Scientist: The target is an HxlR family transcriptional regulator from Pseudomonadota, and the site spans helices, strands and a proline-rich loop.

The target sequence is: MGSTHQEVSASHEPGPAPAQEPARKAYTPLSAAIDVEACLGLLEGRWKLVILFHLFDGQVQRFSDLEKRVTGISQKMLAQQLRQLEADGIVLRTVHSQVPPKVDYRLTPWGQRLCPALDAMLKWAELREHYGS

The starting minibinder is: MDKENLSPKELAKILMSIGFEEFKKKYPEQAKSLSSYADKMVAKSEEERNAFYVAASLLLPTEEFDKFEKKYQ

Predicted complex (target, then binder):
């Protein structure tokens, strides 16, 4: 009961100054749809979500750990997906200076903010049983 | 060993074994022109291209990898 979804439907900008909720953006239905589509595009593809779920809760994973845990992914596909997530600012890759080098992956602070968003989607999906018939 | 004519598979093995910082010190010519290997990578077997792609994606700084990937497609 803490969500204020109704404020997302407001499309007029001359409202109050963006003081205490500076992240609050004024949307029209069209601009909200465009921004949501852009965000969903960052997660598009067969493997990105499952990779992210293995990195939640502050987990730090080596490439080989992710390869084992993401069943069925090839090494090339995993490397490609991780690079795209890194380029999009969601995943941080760290190369440790040693020989041989040690490489690990974790979520950026912005990437960690996906956790509550995806949790809300899971909760919404669970409600389907209550509204089904 | 001919440092100037390393195959993509040999480069991948070296990069995985010593990292990019040591790679730059020992193979400065190859490190300067990694992106020039794009045409060579396209002509090689898919296995060799994938091995180098994986090594590069793990170990190159983002700026260097972006130059490489831009040509690699």
């Amino acid at each position: 009961m803490g969500s204020t979804h109704q404020e997302v439907s407001a499309s007029h900008e001359p409202g109050p100054a963006p003081a205490q909720e500076p992240a609050r953006k004024a949307y029209t239905p069209l601009s909200a749809a465009i921004d949501v589509e852009a965000c969903l595009g960052l997660l598009e593809g067969r493997w990105k979500l499952v990779i992210l779920f293995h990195l939640f809760d502050g987990q730090v994973q080596r490439f080989s750990d992710l390869e084992k845990r993401v069943t069925g992914i090839s090494q090339k596909m995993l490397a490609q997906q991780l690079r795209q997530l890194e380029a999009d600012g969601i995943v941080l890759r760290t190369v440790h200076s040693q020989v041989p080098p040690k490489v690990d992956y974790r979520l950026t602070p912005w990437g960690q903010r996906l956790c509550p968003a995806l949790d809300a989607m899971l909760k919404w999906a669970e409600l389907r049983e209550h509204y089904g018939s | 060993m001919d440092k100037e004519n390393l195959s993509p598979k040999e480069l991948a093995k070296i990069l995985m074994s010593i990292g990019f910082e040591e790679f730059k010190k020992k193979y400065p010519e190859q490190a300067k022109s990694l992106s020039s290997y794009a045409d060579k990578m396209v002509a090689k077997s898919e296995e060799e291209r994938n091995a180098f792609y994986v090594a590069a994606s793990l170990l190159l700084p983002t700026e260097e990898f972006d130059k490489f990937e831009k040509k690699y497609q």

How do they meet?

Colleague: Mostly through binder helix 4, where Asn50, Tyr53, Val54, Leu58 and Leu59 cover the target's Phe63, Gln75, Lys76, Ala79, Gln80 and Pro101. Binder Leu58 and Leu60 make backbone hydrogen bonds with target Arg93. The structures and binding changes all come from a prediction model's assessment of each interface, not from measurement. Each variant builds on the best design so far, the template.

Scientist: What does G19F/L58F/L60E/F65Y do?

Colleague: Computed binding goes down sharply, with no reliable placement on the target. In the template, binder Leu58 rests against target Phe63, and binder Phe65 against target Arg83. Enlarging both may spoil the fit, but the four changes cannot be separated.

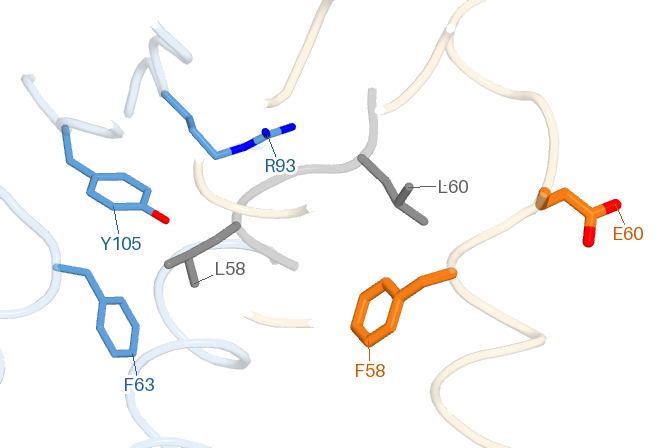
L60E/L58F overlaid on the template's pose, with old side chains gray, new ones orange, and target Phe63, Arg93 and Tyr105 blue. Dashes in these pictures mark polar contacts in a single prediction; the description keeps to bonds found in a majority of the models.

Scientist: And G19M/Y53H/L58W/T62E?

Colleague: It is expected to be a much weaker binder. Binder Tyr53 originally lies across target Lys76, Ala79 and Gln80, while binder Thr62 hydrogen-bonds to target Glu86. The new contacts are uncertain, but histidine may cover less surface, and glutamate may repel Glu86.

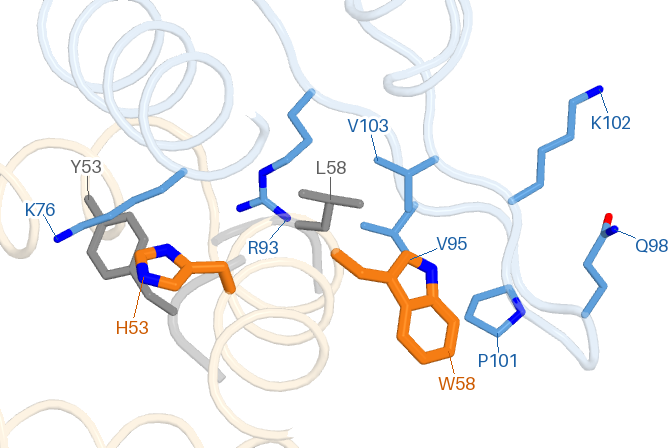
L58W/Y53H overlaid on the template's pose, near target Lys76, Arg93 and Pro101.

Scientist: How about S17V/N50Q/P61W/T62H?

Colleague: That is far inferior by the score and has no dependable pose. Binder Ser17 and Pro61 only graze the target, whereas Asn50 meets target Lys76 and Thr62 bonds to target Glu86. Larger side chains could disturb any of these.

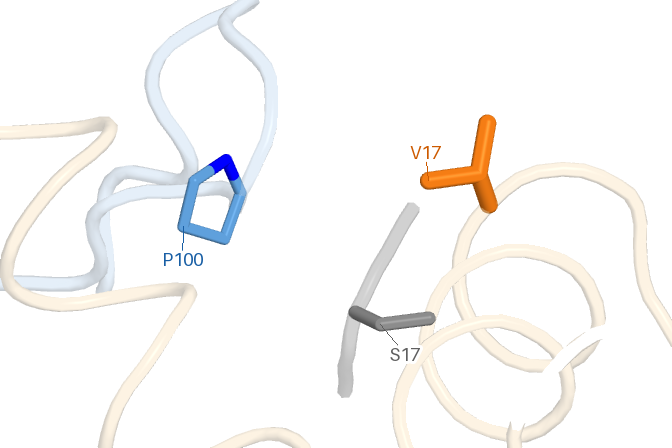
S17V overlaid on the template's pose, beside target Pro100.

Scientist: What happens with S17I/S57Q?

Colleague: It is predicted to bind far worse, and its position becomes unclear. Binder Ser57, in helix 4, lightly touches target Ala79, Arg83 and Arg93. Glutamine may be too long there, though the isoleucine could also crowd the target's loop.

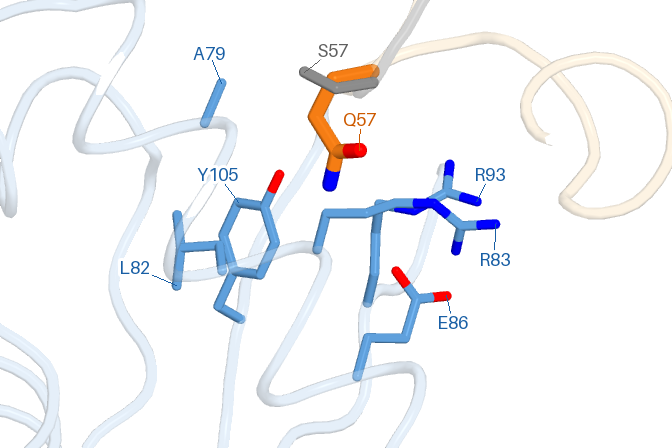
S57Q among target Ala79, Arg83, Glu86 and Arg93.

Scientist: And L15M/Y53N/L59Y?

Colleague: Computed binding falls steeply, leaving no trustworthy contacts. Binder Leu59 normally sits against target Pro101, which binder Leu15 brushes. Tyrosine may fit that nonpolar spot poorly, while asparagine at binder position 53 gives up a broad aromatic surface.

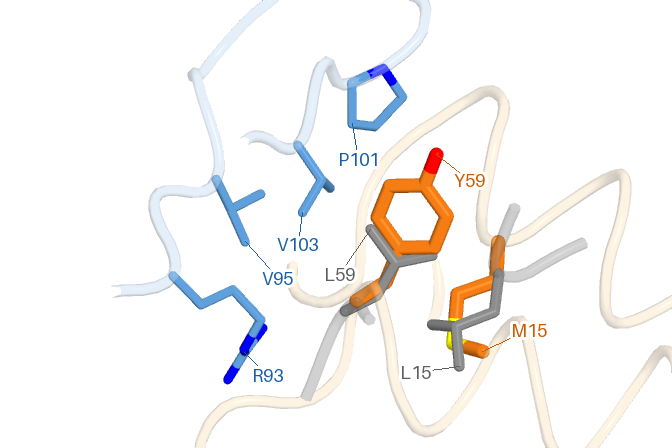
L59Y/L15M near target Arg93, Val95, Pro101 and Val103.

Scientist: What about V54L/S57D/T62N?

Colleague: By the score it is greatly inferior. Binder Val54 contacts target Phe63 and Gln75 in the template, but the variant cannot be placed reliably. Aspartate might seem suited to the target arginines near binder position 57, yet burying a charge can cost more than pairing repays.

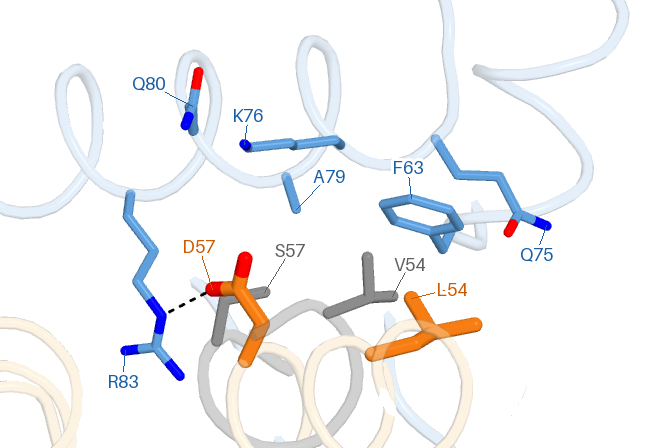
S57D/V54L near target Phe63, Gln75, Ala79 and Arg83.

Scientist: How does A38Y/N50E/S57E/T62N fare?

Colleague: A much weaker binder is expected, with no settled pose. Binder Ala38 has no steady target contact, but Asn50 faces target Lys76 and Ser57 approaches target Arg83. Offering those basic residues acidic partners is apparently not enough in this combination.

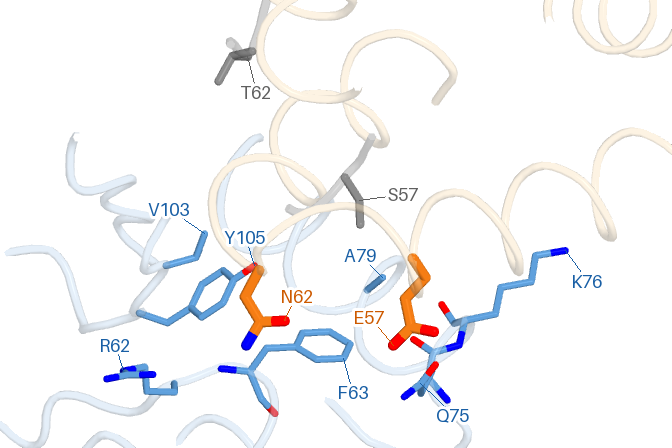
S57E/T62N overlaid on the template's pose, with target Phe63, Lys76 and Ala79.

Scientist: And V54I/S57A/Q73N?

Colleague: It is predicted to bind better and becomes the template. Binder Ile54 keeps valine's contact with target Gln75 and trades Phe63 for Lys76. Where serine made only glancing contacts, binder Ala57 nestles against target Ala79 and makes a backbone hydrogen bond with target Arg83. A small, nonpolar, helix-favoring residue may let the helix seat more closely, although no change is isolated. Binder position 73 has no steady contact before or after.

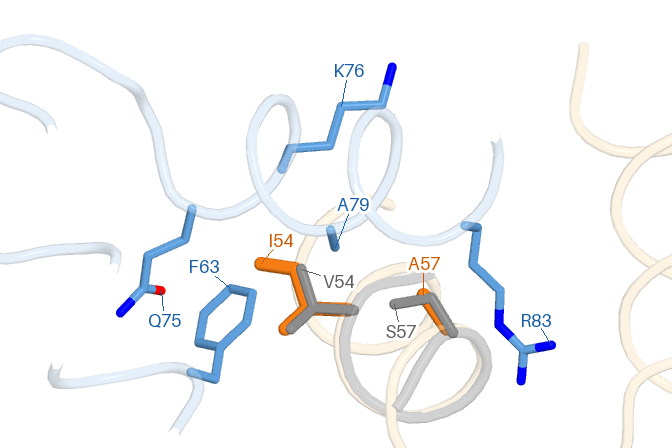
V54I/S57A with target Phe63, Gln75, Lys76, Ala79 and Arg83.

Scientist: What does I18F/L58G/F65L do?

Colleague: Computed binding drops a long way, and the pose is unreliable. Glycine removes the binder side chain that meets target Phe63 and may loosen helix 4. Leucine removes the flat ring lying against target Arg83.

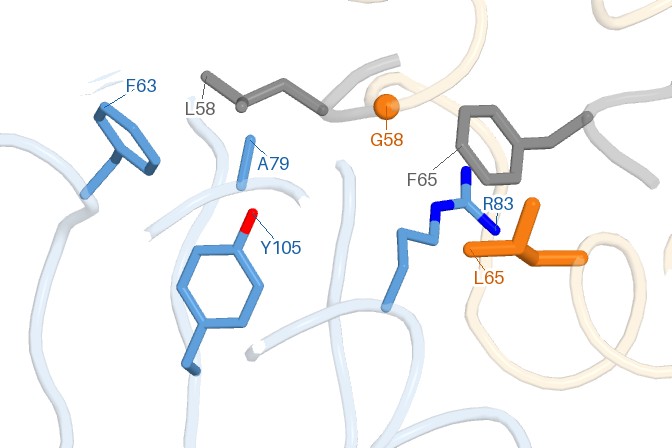
L58G/F65L overlaid on the template's pose, near target Phe63 and Arg83.

Scientist: How about N50Q/Y53T/A57W?

Colleague: It is predicted to bind much worse, without a convincing arrangement. Tryptophan probably cannot fit where binder Ala57 meets target Ala79. The other changes also alter two binder residues that touch target Lys76.

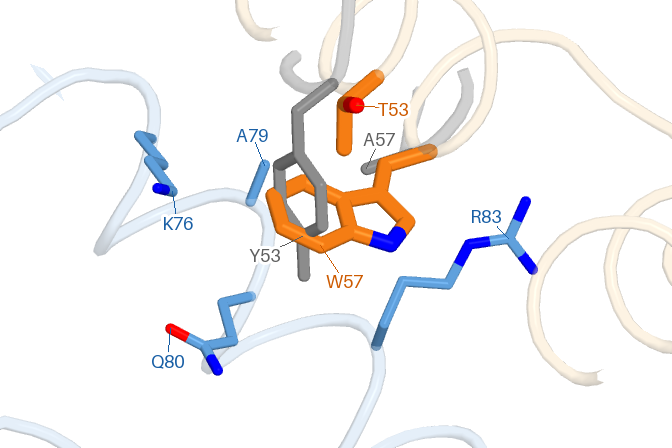
A57W/Y53T beside target Lys76, Ala79, Gln80 and Arg83.

Scientist: What about K13E/M41L/A43G/E46K?

Colleague: This variant is superior by the score, so all four changes carry forward. None of these binder positions touches the target steadily, before or after, so the contacts do not explain the gain.

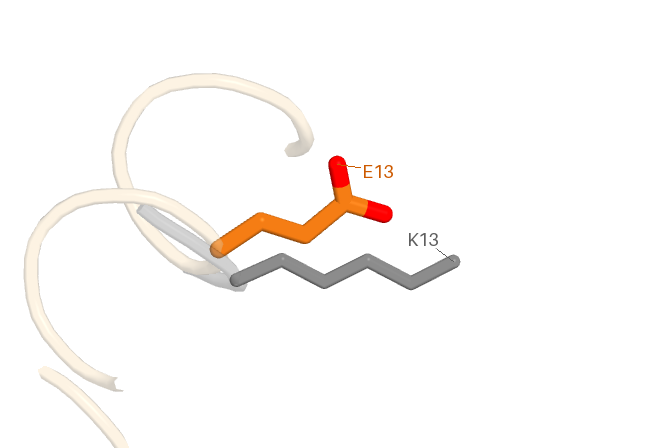
K13E, with no target residue close enough to draw.

Scientist: And I18K/E22M/P61D/F65L?

Colleague: It is expected to be a far weaker binder, and its placement is uncertain. Binder Ile18 and Glu22 skim target Val99, and binder Pro61 skims target Arg83 and Arg93. Lysine may suit the largely nonpolar target loop poorly, and F65L again removes the ring beside Arg83.

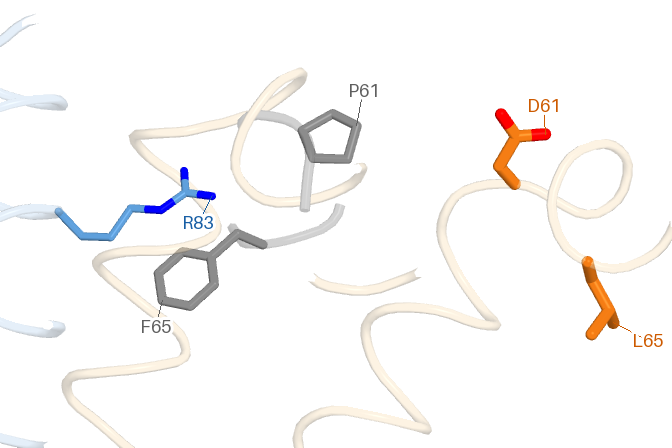
F65L/P61D overlaid on the template's pose, beside target Arg83.

Scientist: What happens with I18M/K67E?

Colleague: Computed binding is essentially unchanged, and the template stays. Binder Met18 keeps isoleucine's light contacts with target Gln98 and Pro101 but loses Val99, while binder position 67 has no steady contact either way. This edge seems to tolerate a flexible nonpolar replacement.

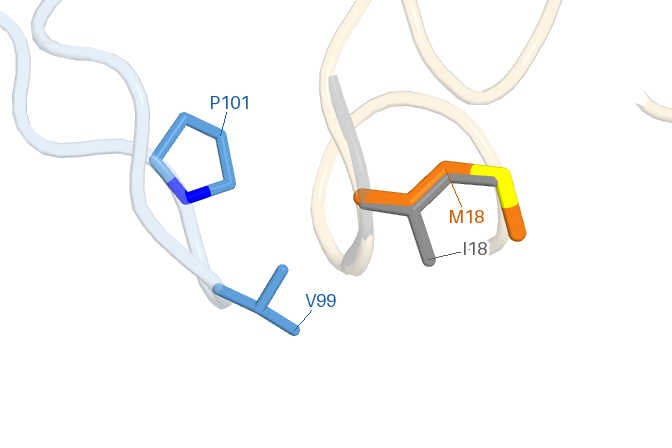
I18M near target Val99 and Pro101.

Scientist: How does S35A/K71R fare?

Colleague: Computed binding goes up, making this the template. These positions, in binder helices 3 and 5, make no lasting target contact in either design. Alanine might stabilize its helix, but the contacts offer no explanation.

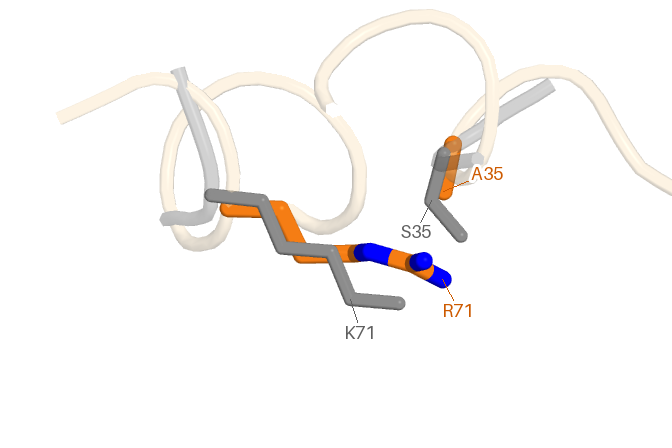
S35A/K71R, with no target residue near enough to show.

Scientist: And I18F/A57E/T62Y/F65W?

Colleague: It is far inferior by the score, with no credible pose. Binder Thr62 only grazes the target in this template, while Ala57 and Phe65 sit against target Ala79 and Arg83. Every replacement is larger, so crowding is plausible.

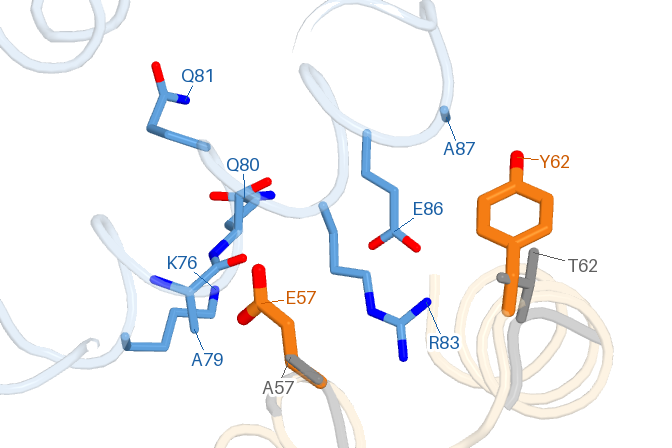
A57E/T62Y overlaid on the template's pose, near target Ala79, Arg83 and Glu86.

Scientist: What does E22V/L60E do?

Colleague: It is predicted to bind far worse, and its contacts are unresolved. The template's Leu60 makes backbone hydrogen bonds with both Arg83 and Arg93 of the target. Glutamate could keep such bonds in principle, but may unsettle the binder loop presenting them. E22V, near target Val99, may also contribute.

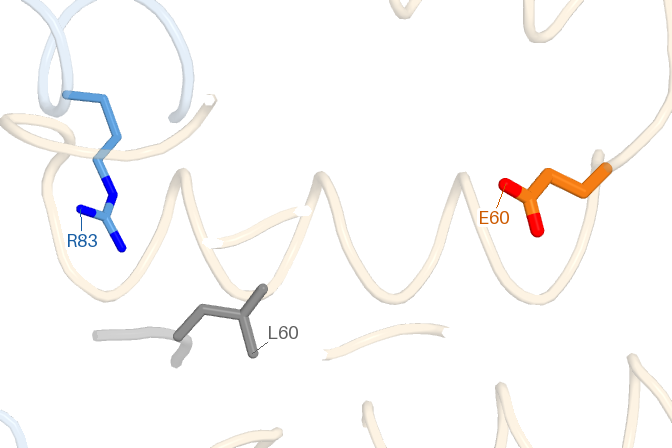
L60E overlaid on the template's pose, beside target Arg83.

Scientist: How about S17I/G19Y/N50Y?

Colleague: A much weaker binder is expected, with no clear docking position. Binder Ser17 and Gly19 brush target Pro101, and binder Asn50 rests against target Lys76. Added bulk may obstruct either patch, and replacing glycine may strain the binder's loop.

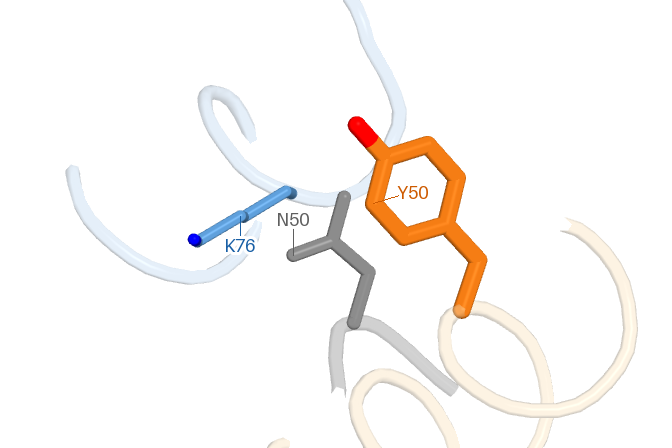
N50Y beside target Lys76.

Scientist: Which design is best overall?

Colleague: The one combining V54I/S57A/Q73N, K13E/M41L/A43G/E46K and S35A/K71R. It is predicted to bind far better than the start, with a confidently modelled interface.

Its sequence is: MDKENLSPKELAEILMSIGFEEFKKKYPEQAKSLASYADKLVGKSKEERNAFYIAAALLLPTEEFDKFEKRYN

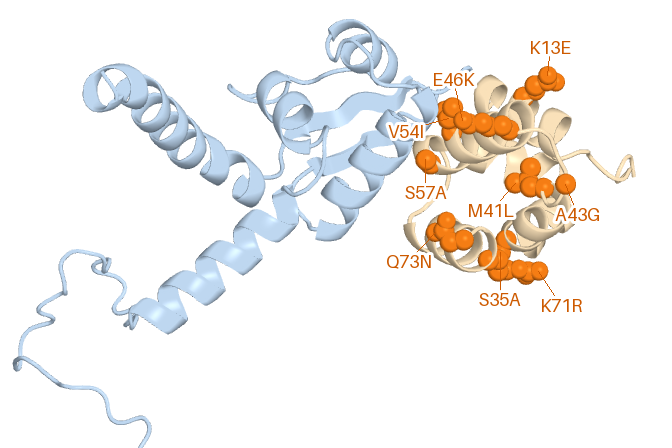
The final complex, with the target pale blue, the binder pale orange, and side chains differing from the start as orange spheres.

Scientist: What does this target want from a binder?

Colleague: The predictions favor a closely seated helix 4. Binder Asn50, aromatic Tyr53 and branched Ile54 gather around target Lys76, and small Ala57 meets target Ala79. Nonpolar binder Leu58 and Leu59 cover target Phe63 and Pro101, and binder Phe65 lays a ring against target Arg83. Backbone hydrogen bonds link binder positions 57, 58 and 60 to the target's Arg83 and Arg93.

They disfavor combinations that put bulk or charge at binder position 57, remove the rings at 53 or 65, replace the leucines at 58 to 60, or enlarge 17, 19, 50 or 62. Variants placing acids opposite the site's basic residues also fare poorly. Changes away from the interface can raise computed binding, but since every variant combines changes, each position's preference remains an inference.